# A nanobody against a proline-rich site on a Trypanosoma VIT domain-containing protein

Proline offers a binder no backbone NH and no charge, only a small nonpolar ring and a carbonyl. This site on a VIT domain-containing protein from Trypanosoma combines proline-bearing loops with a short strand, so a nanobody must accommodate both hydrocarbon surface and polar backbone.

Target sequence: MVLPPRHVYSARVKNTTSKLVKLHATYAMPNNMEDVEVSVLIQPGESAVLQQKVVQVEHMELTAHIRCIAVDGAKLEAPFDGVNSPVKDYSVEIRSDGNILQLHGHP

Starting nanobody: EVQLVESGGGLVQAGGSLRLSCVASGITISNNDMAWYRQPPGNERDWVATIIGSGTGYADSVKGRFTVSRDNAKNTLYLQMNSLEPEDTATYYCWDDNFAIWGQGTLVTVSS

The two are predicted to dock like this:
Amino acid sequence: MVLPPRHVYSARVKNTTSKLVKLHATYAMPNNMEDVEVSVLIQPGESAVLQQKVVQVEHMELTAHIRCIAVDGAKLEAPFDGVNSPVKDYSVEIRSDGNILQLHGHP
Amino acid sequence: EVQLVESGGGLVQAGGSLRLSCVASGITISNNDMAWYRQPPGNERDWVATIIGSGTGYADSVKGRFTVSRDNAKNTLYLQMNSLEPEDTATYYCWDDNFAIWGQGTLVTVSS
């Protein structure tokens, strides 16, 4: 009936490739609100932070969690690799194998 | 400032009981999805119990021995731990899923 929480609330994404990469992330919003998508460009060798998003619902502050992290040709979807309990700083690397982008994630 | 503060940990003999408390400040937890986790020495953090509304869920290893509950008047989440075993030795953490915050943890040591 009730399952353990395995949510990721924020992530750091490092572009280890030699090319500019466009990153998309999807946040699952509370109270059956529509998902929110963000996009960010990450220079070679640099990182971007997918920050925790807090949403005010009536008199409560609720926290969205990350559902999906994607680049051209690759994505990671929840539940994320290595996540056995809630994580507030998930690590993701953008790598290239030939001309194909890959995403590798860990807590 | 929003905080969860666990207490009630300590050294207990196998077969004994402890009640852990998690007192929330800066937030009201009565409607929040809350959970207990534990981290055994040298291991990853493991799920113990969850409370959502009036519903509860338990890891198989603690089912029947542990009970999660809350007292809204005291803004406190509880974990009643009975029939403790040496394998229950861990740091126990309170988690609020609505605000995405951890407590600092309270150590439980169960000796044989």

Numbering is sequential along each chain, not by an antibody scheme. All structures and effects here are model predictions, likely but untested by experiment.

Initially, the nanobody's CDR2 meets target V2, its framework rests on target P4, P5 and P86, and CDR3 reaches target Y9 and the strand from M60 to T63. Each round alters the reference, the best design up to that point.

## CDR3 and CDR2 at the edges of the site

Round 1 changes N to R at position 98 in CDR3, which is predicted to diminish binding. Nanobody N98 pairs backbone to backbone with target T63, whereas the variant cannot be placed reliably. A long cationic side chain may suit this strand poorly.

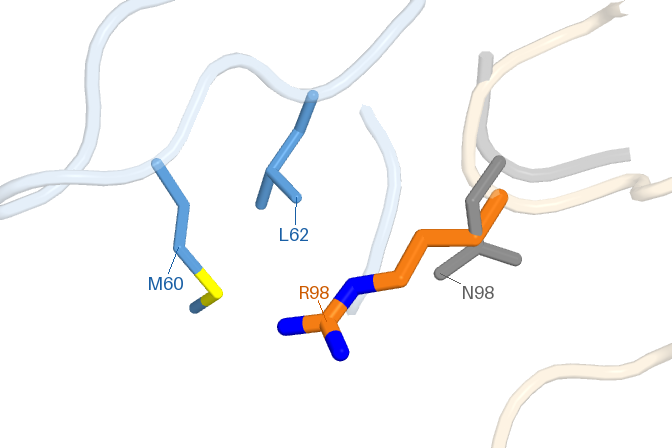
N to R at position 98 near target M60 and L62, with the old side chain gray, the new one orange and target residues blue. Here and below, any dashes link polar atoms that lie close in one sampled model; a bond that most other predictions lack is treated as absent in the text.

Round 2 changes G to Y at position 57 in CDR2, and the predicted effect is negative. The glycine only grazes target V2, and with tyrosine the binding geometry becomes uncertain. The loop may lack room for a ring.

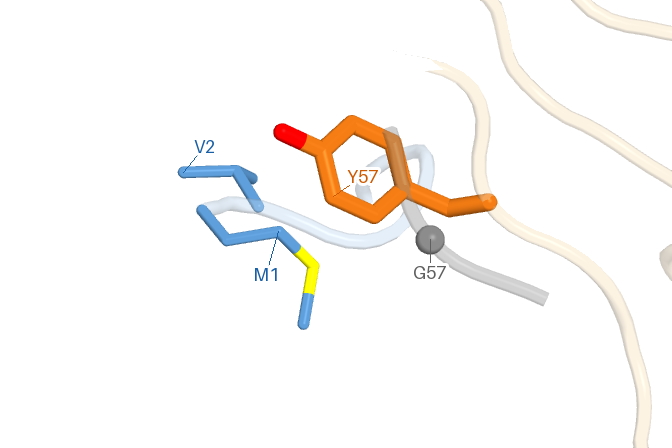
G to Y at position 57, with target M1 and V2.

## CDR3 between the prolines and the strand

Round 3 combines W to L at position 95 with N to D at position 98, both in CDR3, and predicted binding is essentially unchanged. Leucine keeps tryptophan's contact with target P86 but not Y9. Aspartate retains the backbone pairing, adds a hydrogen bond from its backbone to target T63 and touches L62. Nanobody A35 loses target P5. Gains and losses may cancel, and neither change is kept.

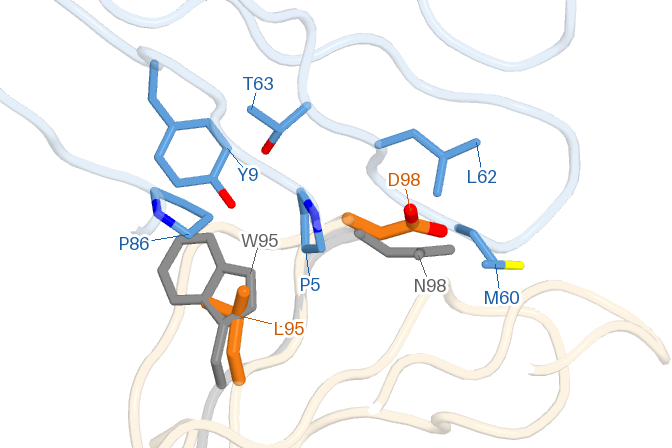
W to L at position 95 and N to D at position 98, with target Y9, L62, T63 and P86.

Round 4 pairs S to A at position 30 in CDR1 with D to Y at position 97 in CDR3, for a neutral predicted effect. Neither residue at position 30 steadily contacts the target. Tyrosine extends aspartate's packing from target P5 to P86, and its backbone takes over the hydrogen bond to Y9. Target P5 gains nanobody I52 but loses A35 and Y37. The starting design remains the reference.

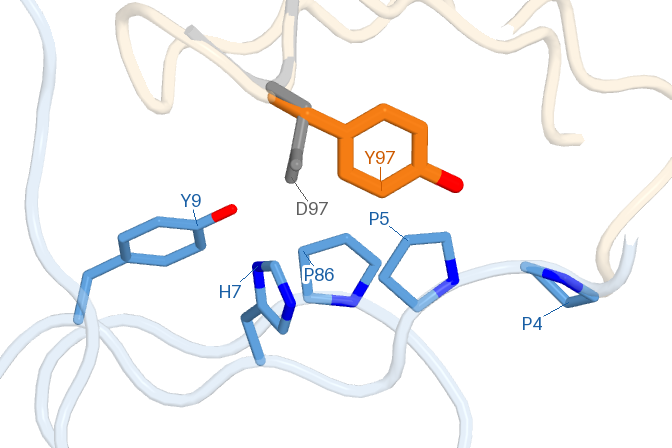
D to Y at position 97, with target P5, Y9 and P86.

## CDR1 and CDR3 around the prolines

In round 5, D to F at position 33 in CDR1 is predicted to boost binding. Aspartate has no lasting target contact, while phenylalanine lies against target P5, and nanobody T56 gains a backbone pairing with target V2. An aromatic face plausibly complements proline better than a carboxylate does. This variant becomes the reference.

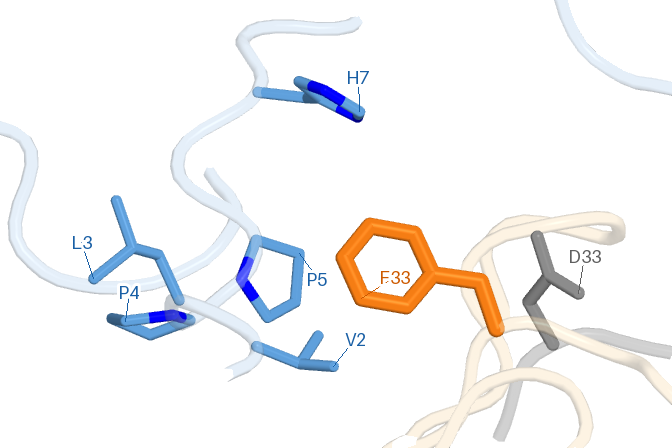
D to F at position 33, with target V2, P4 and P5.

Round 6 brings together D to Y at position 97 and N to D at position 98, and is predicted to stabilize the complex. Tyrosine trades aspartate's hydrogen bonds to target H7 and Y9 for packing that spans P5 and P86. The new aspartate adds a bond from its backbone to target T63. Nanobody F33 reaches target V2, while T50 bonds to that residue's backbone and touches target P4, although nanobody A35, Y37 and W95 shed contacts. Both changes are carried forward. Each appeared earlier in a neutral pair, so the benefit may depend on their combination or on F33.

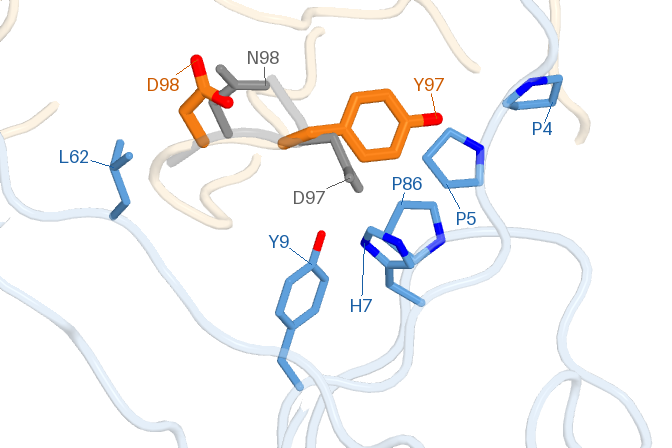
D to Y at position 97 and N to D at position 98, with target P5, H7, Y9 and P86.

## CDR1 and CDR2 along the target's N-terminus

Round 7 changes F to Q at position 33 and is predicted to destabilize the complex strongly. Phenylalanine covers target V2 and P5, but glutamine yields no dependable arrangement of the chains. A flexible amide is probably a poor match for this nonpolar patch.

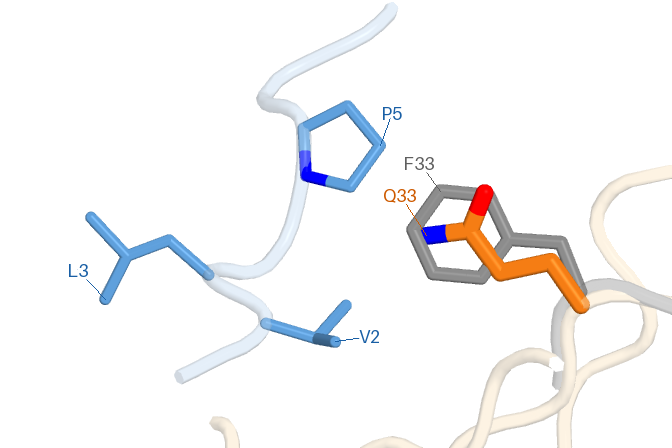
F to Q at position 33, overlaid on the reference pose, with target V2, L3 and P5.

For round 8, G to Y at position 55 in CDR2, the predicted effect is strongly negative. Glycine brushes target V2, and the variant's placement is uncertain. Tyrosine may crowd the N-terminus or distort the loop beside nanobody T56.

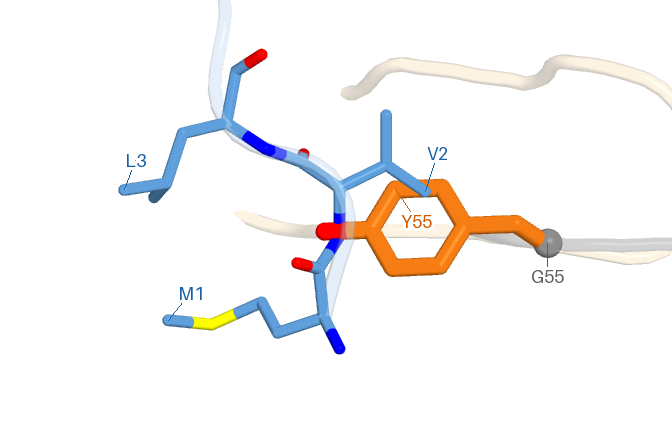
G to Y at position 55, overlaid on the reference pose, with target M1, V2 and L3.

## CDR3 and the periphery

Round 9 changes D to K at position 98, which is predicted to diminish binding. Lysine keeps the backbone pairing with target T63 and touches L62, but loses the additional bond to T63. Together with the arginine result, this suggests that long, positive side chains are disfavored here.

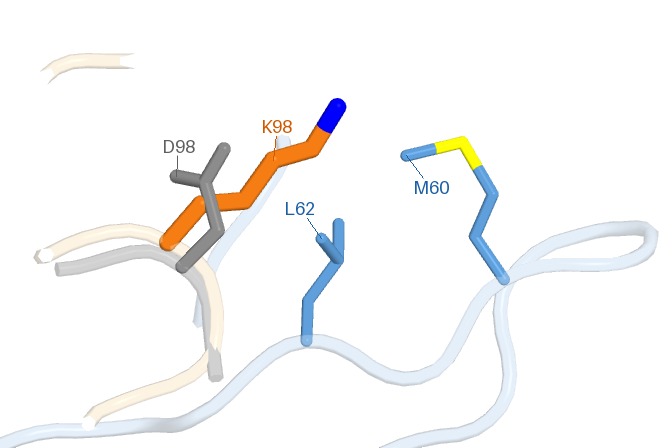
D to K at position 98, with target M60 and L62.

Round 10 combines I to R at position 52 in CDR2 with W to L at position 95, and the predicted effect is positive. Arginine only skims target V2, where isoleucine packed, and leucine holds target P86 while releasing Y9. Nanobody Y37 loses target P86, and nanobody F99 loses target M60. These losses do not explain the improvement, and neither change can be credited alone. Both enter the reference.

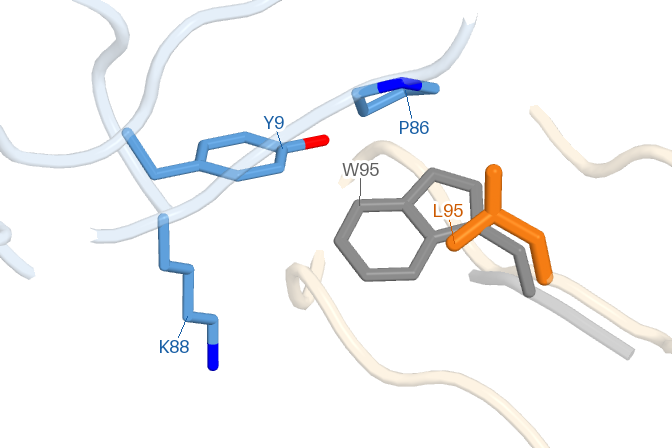
W to L at position 95, with target Y9, P86 and K88.

In round 11, N to S at position 32 in CDR1 is predicted to boost binding. Neither side chain engages the target steadily, though nanobody F99 regains target M60. Any effect is probably indirect, perhaps through loop shape. Serine is retained.

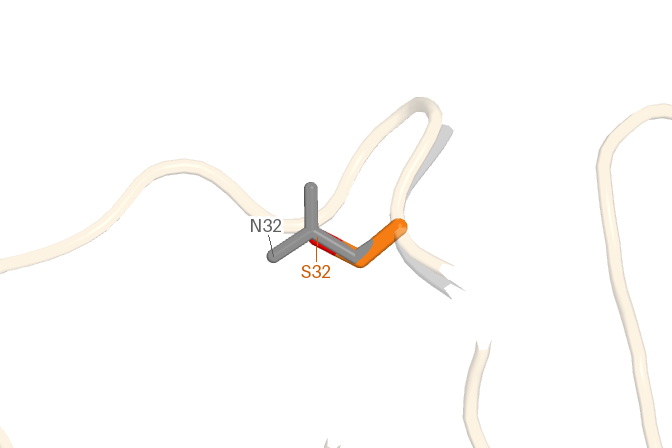
N to S at position 32, with no target residue close enough to show.

## Position 33 over target V2 and P5

Round 12 changes F to L at position 33 and is predicted to destabilize the complex. Leucine touches target P5 but misses V2. Nanobody T50 loses its bond to target V2 and its packing on P4, while nanobody W102 shifts from target Y9 to S85. Nonpolar character alone seems insufficient without the ring's reach.

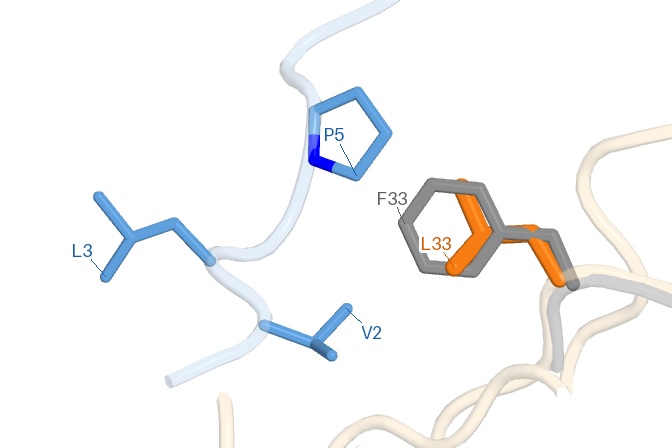
F to L at position 33, with target V2, L3 and P5.

Round 13 pairs F to Y at position 33 with Y to H at position 58 in CDR2, and is predicted to diminish binding sharply. The new tyrosine preserves packing on target V2 and P5 and bonds to the L3 backbone. Position 58 only grazes target M1 either way. Nanobody Y97 gains target P4, but nanobody T50 loses the same interactions as with leucine. The added hydroxyl may shift the N-terminus, although the histidine could be responsible instead.

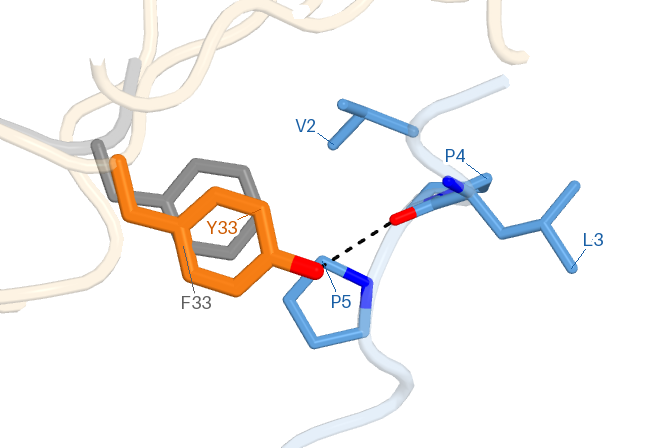
F to Y at position 33, with target V2, L3 and P5.

## The CDR3 core and CDR2

Round 14 reverts Y to D at position 97, with a strongly negative predicted effect. Aspartate contacts target P5 and bonds to H7 and Y9, but gives up P86. Nanobody Y37 regains its bond to the target P5 backbone, while T50 again loses its V2 bond and P4 packing. In this background, spanning the prolines appears to outweigh polar bonds.

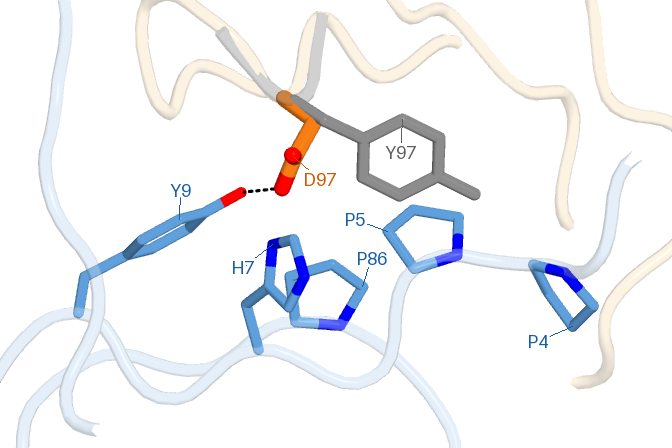
Y to D at position 97, with target P5, H7, Y9 and P86.

Round 15 combines L to I at position 95 with Y to V at position 97, and is predicted to destabilize the complex greatly. Isoleucine still meets target P86. Valine keeps target P5 and the bond to Y9, but touches H7 instead of P86. Nanobody A35 and Y37 return to target P5, while F33 loses target V2 and T50 suffers the same losses as before. The resemblance to round 14 implicates the missing ring without isolating it.

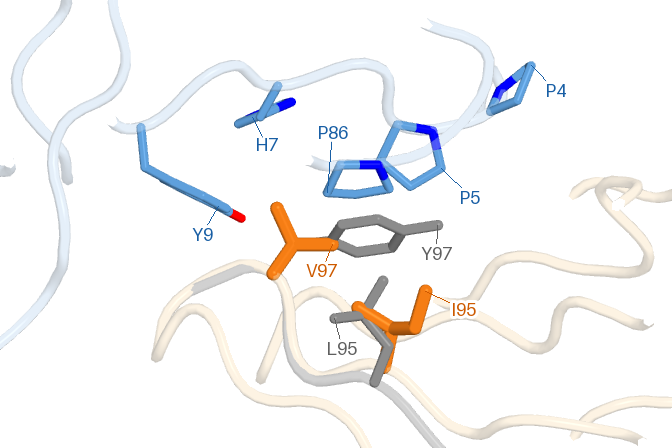
L to I at position 95 and Y to V at position 97, with target P5, H7 and P86.

Round 16 changes T to L at position 50 in CDR2 and A to G at position 100 in CDR3, and the predicted effect is strongly negative. Leucine still packs against target V2 and P4 but lacks threonine's hydroxyl for bonding to the V2 backbone. Glycine loses alanine's packing on target Y9 and T63 and its backbone bond to K88. Nanobody T56 unpairs from target V2, and nanobody W102 trades target Y9 and K88 for S85. Either change could account for the decline.

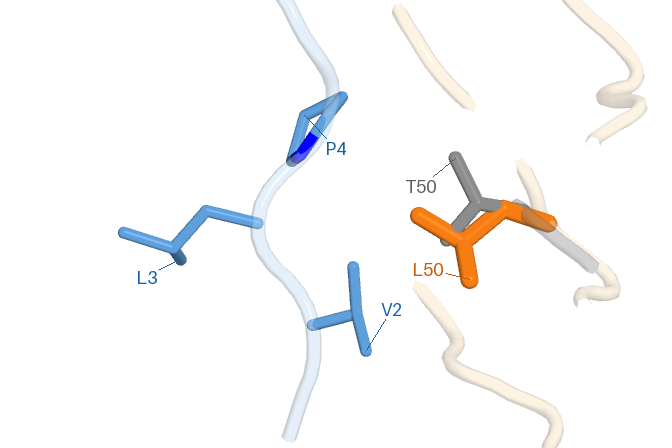
T to L at position 50, with target V2, L3 and P4.

## What the target asks of a binder

The best design is that of round 11, carrying S32, F33, R52, L95, Y97 and D98. Its interface is modelled with confidence, and it is predicted to bind far better than the starting nanobody.

Final sequence: EVQLVESGGGLVQAGGSLRLSCVASGITISNSFMAWYRQPPGNERDWVATIRGSGTGYADSVKGRFTVSRDNAKNTLYLQMNSLEPEDTATYYCLDYDFAIWGQGTLVTVSS

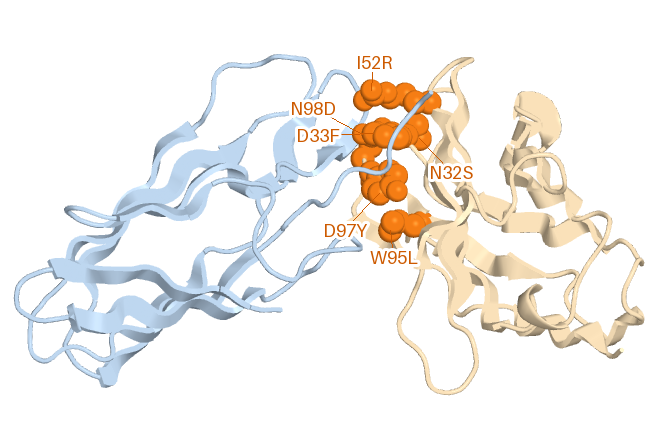
The final complex, with the target pale blue, the nanobody pale orange and side chains that differ from the start as orange spheres.

The predictions favor aromatic rings against the prolines: nanobody F33 over target V2 and P5, and nanobody Y97 across target P5 and P86. Nanobody W47, L95 and W102 complete this nonpolar surface, and F99 lies along the target strand. Backbone hydrogen bonds secure the edges, with nanobody T50 and T56 at target V2, D98 at target T63 and A100 at target K88. The favored design keeps a small hydroxyl side chain at position 50 and a methyl at position 100, though these were tested only together.

The predictions argue against tyrosine in place of the glycines at positions 55 and 57, long cations at position 98, and giving up the ring at position 33 or 97.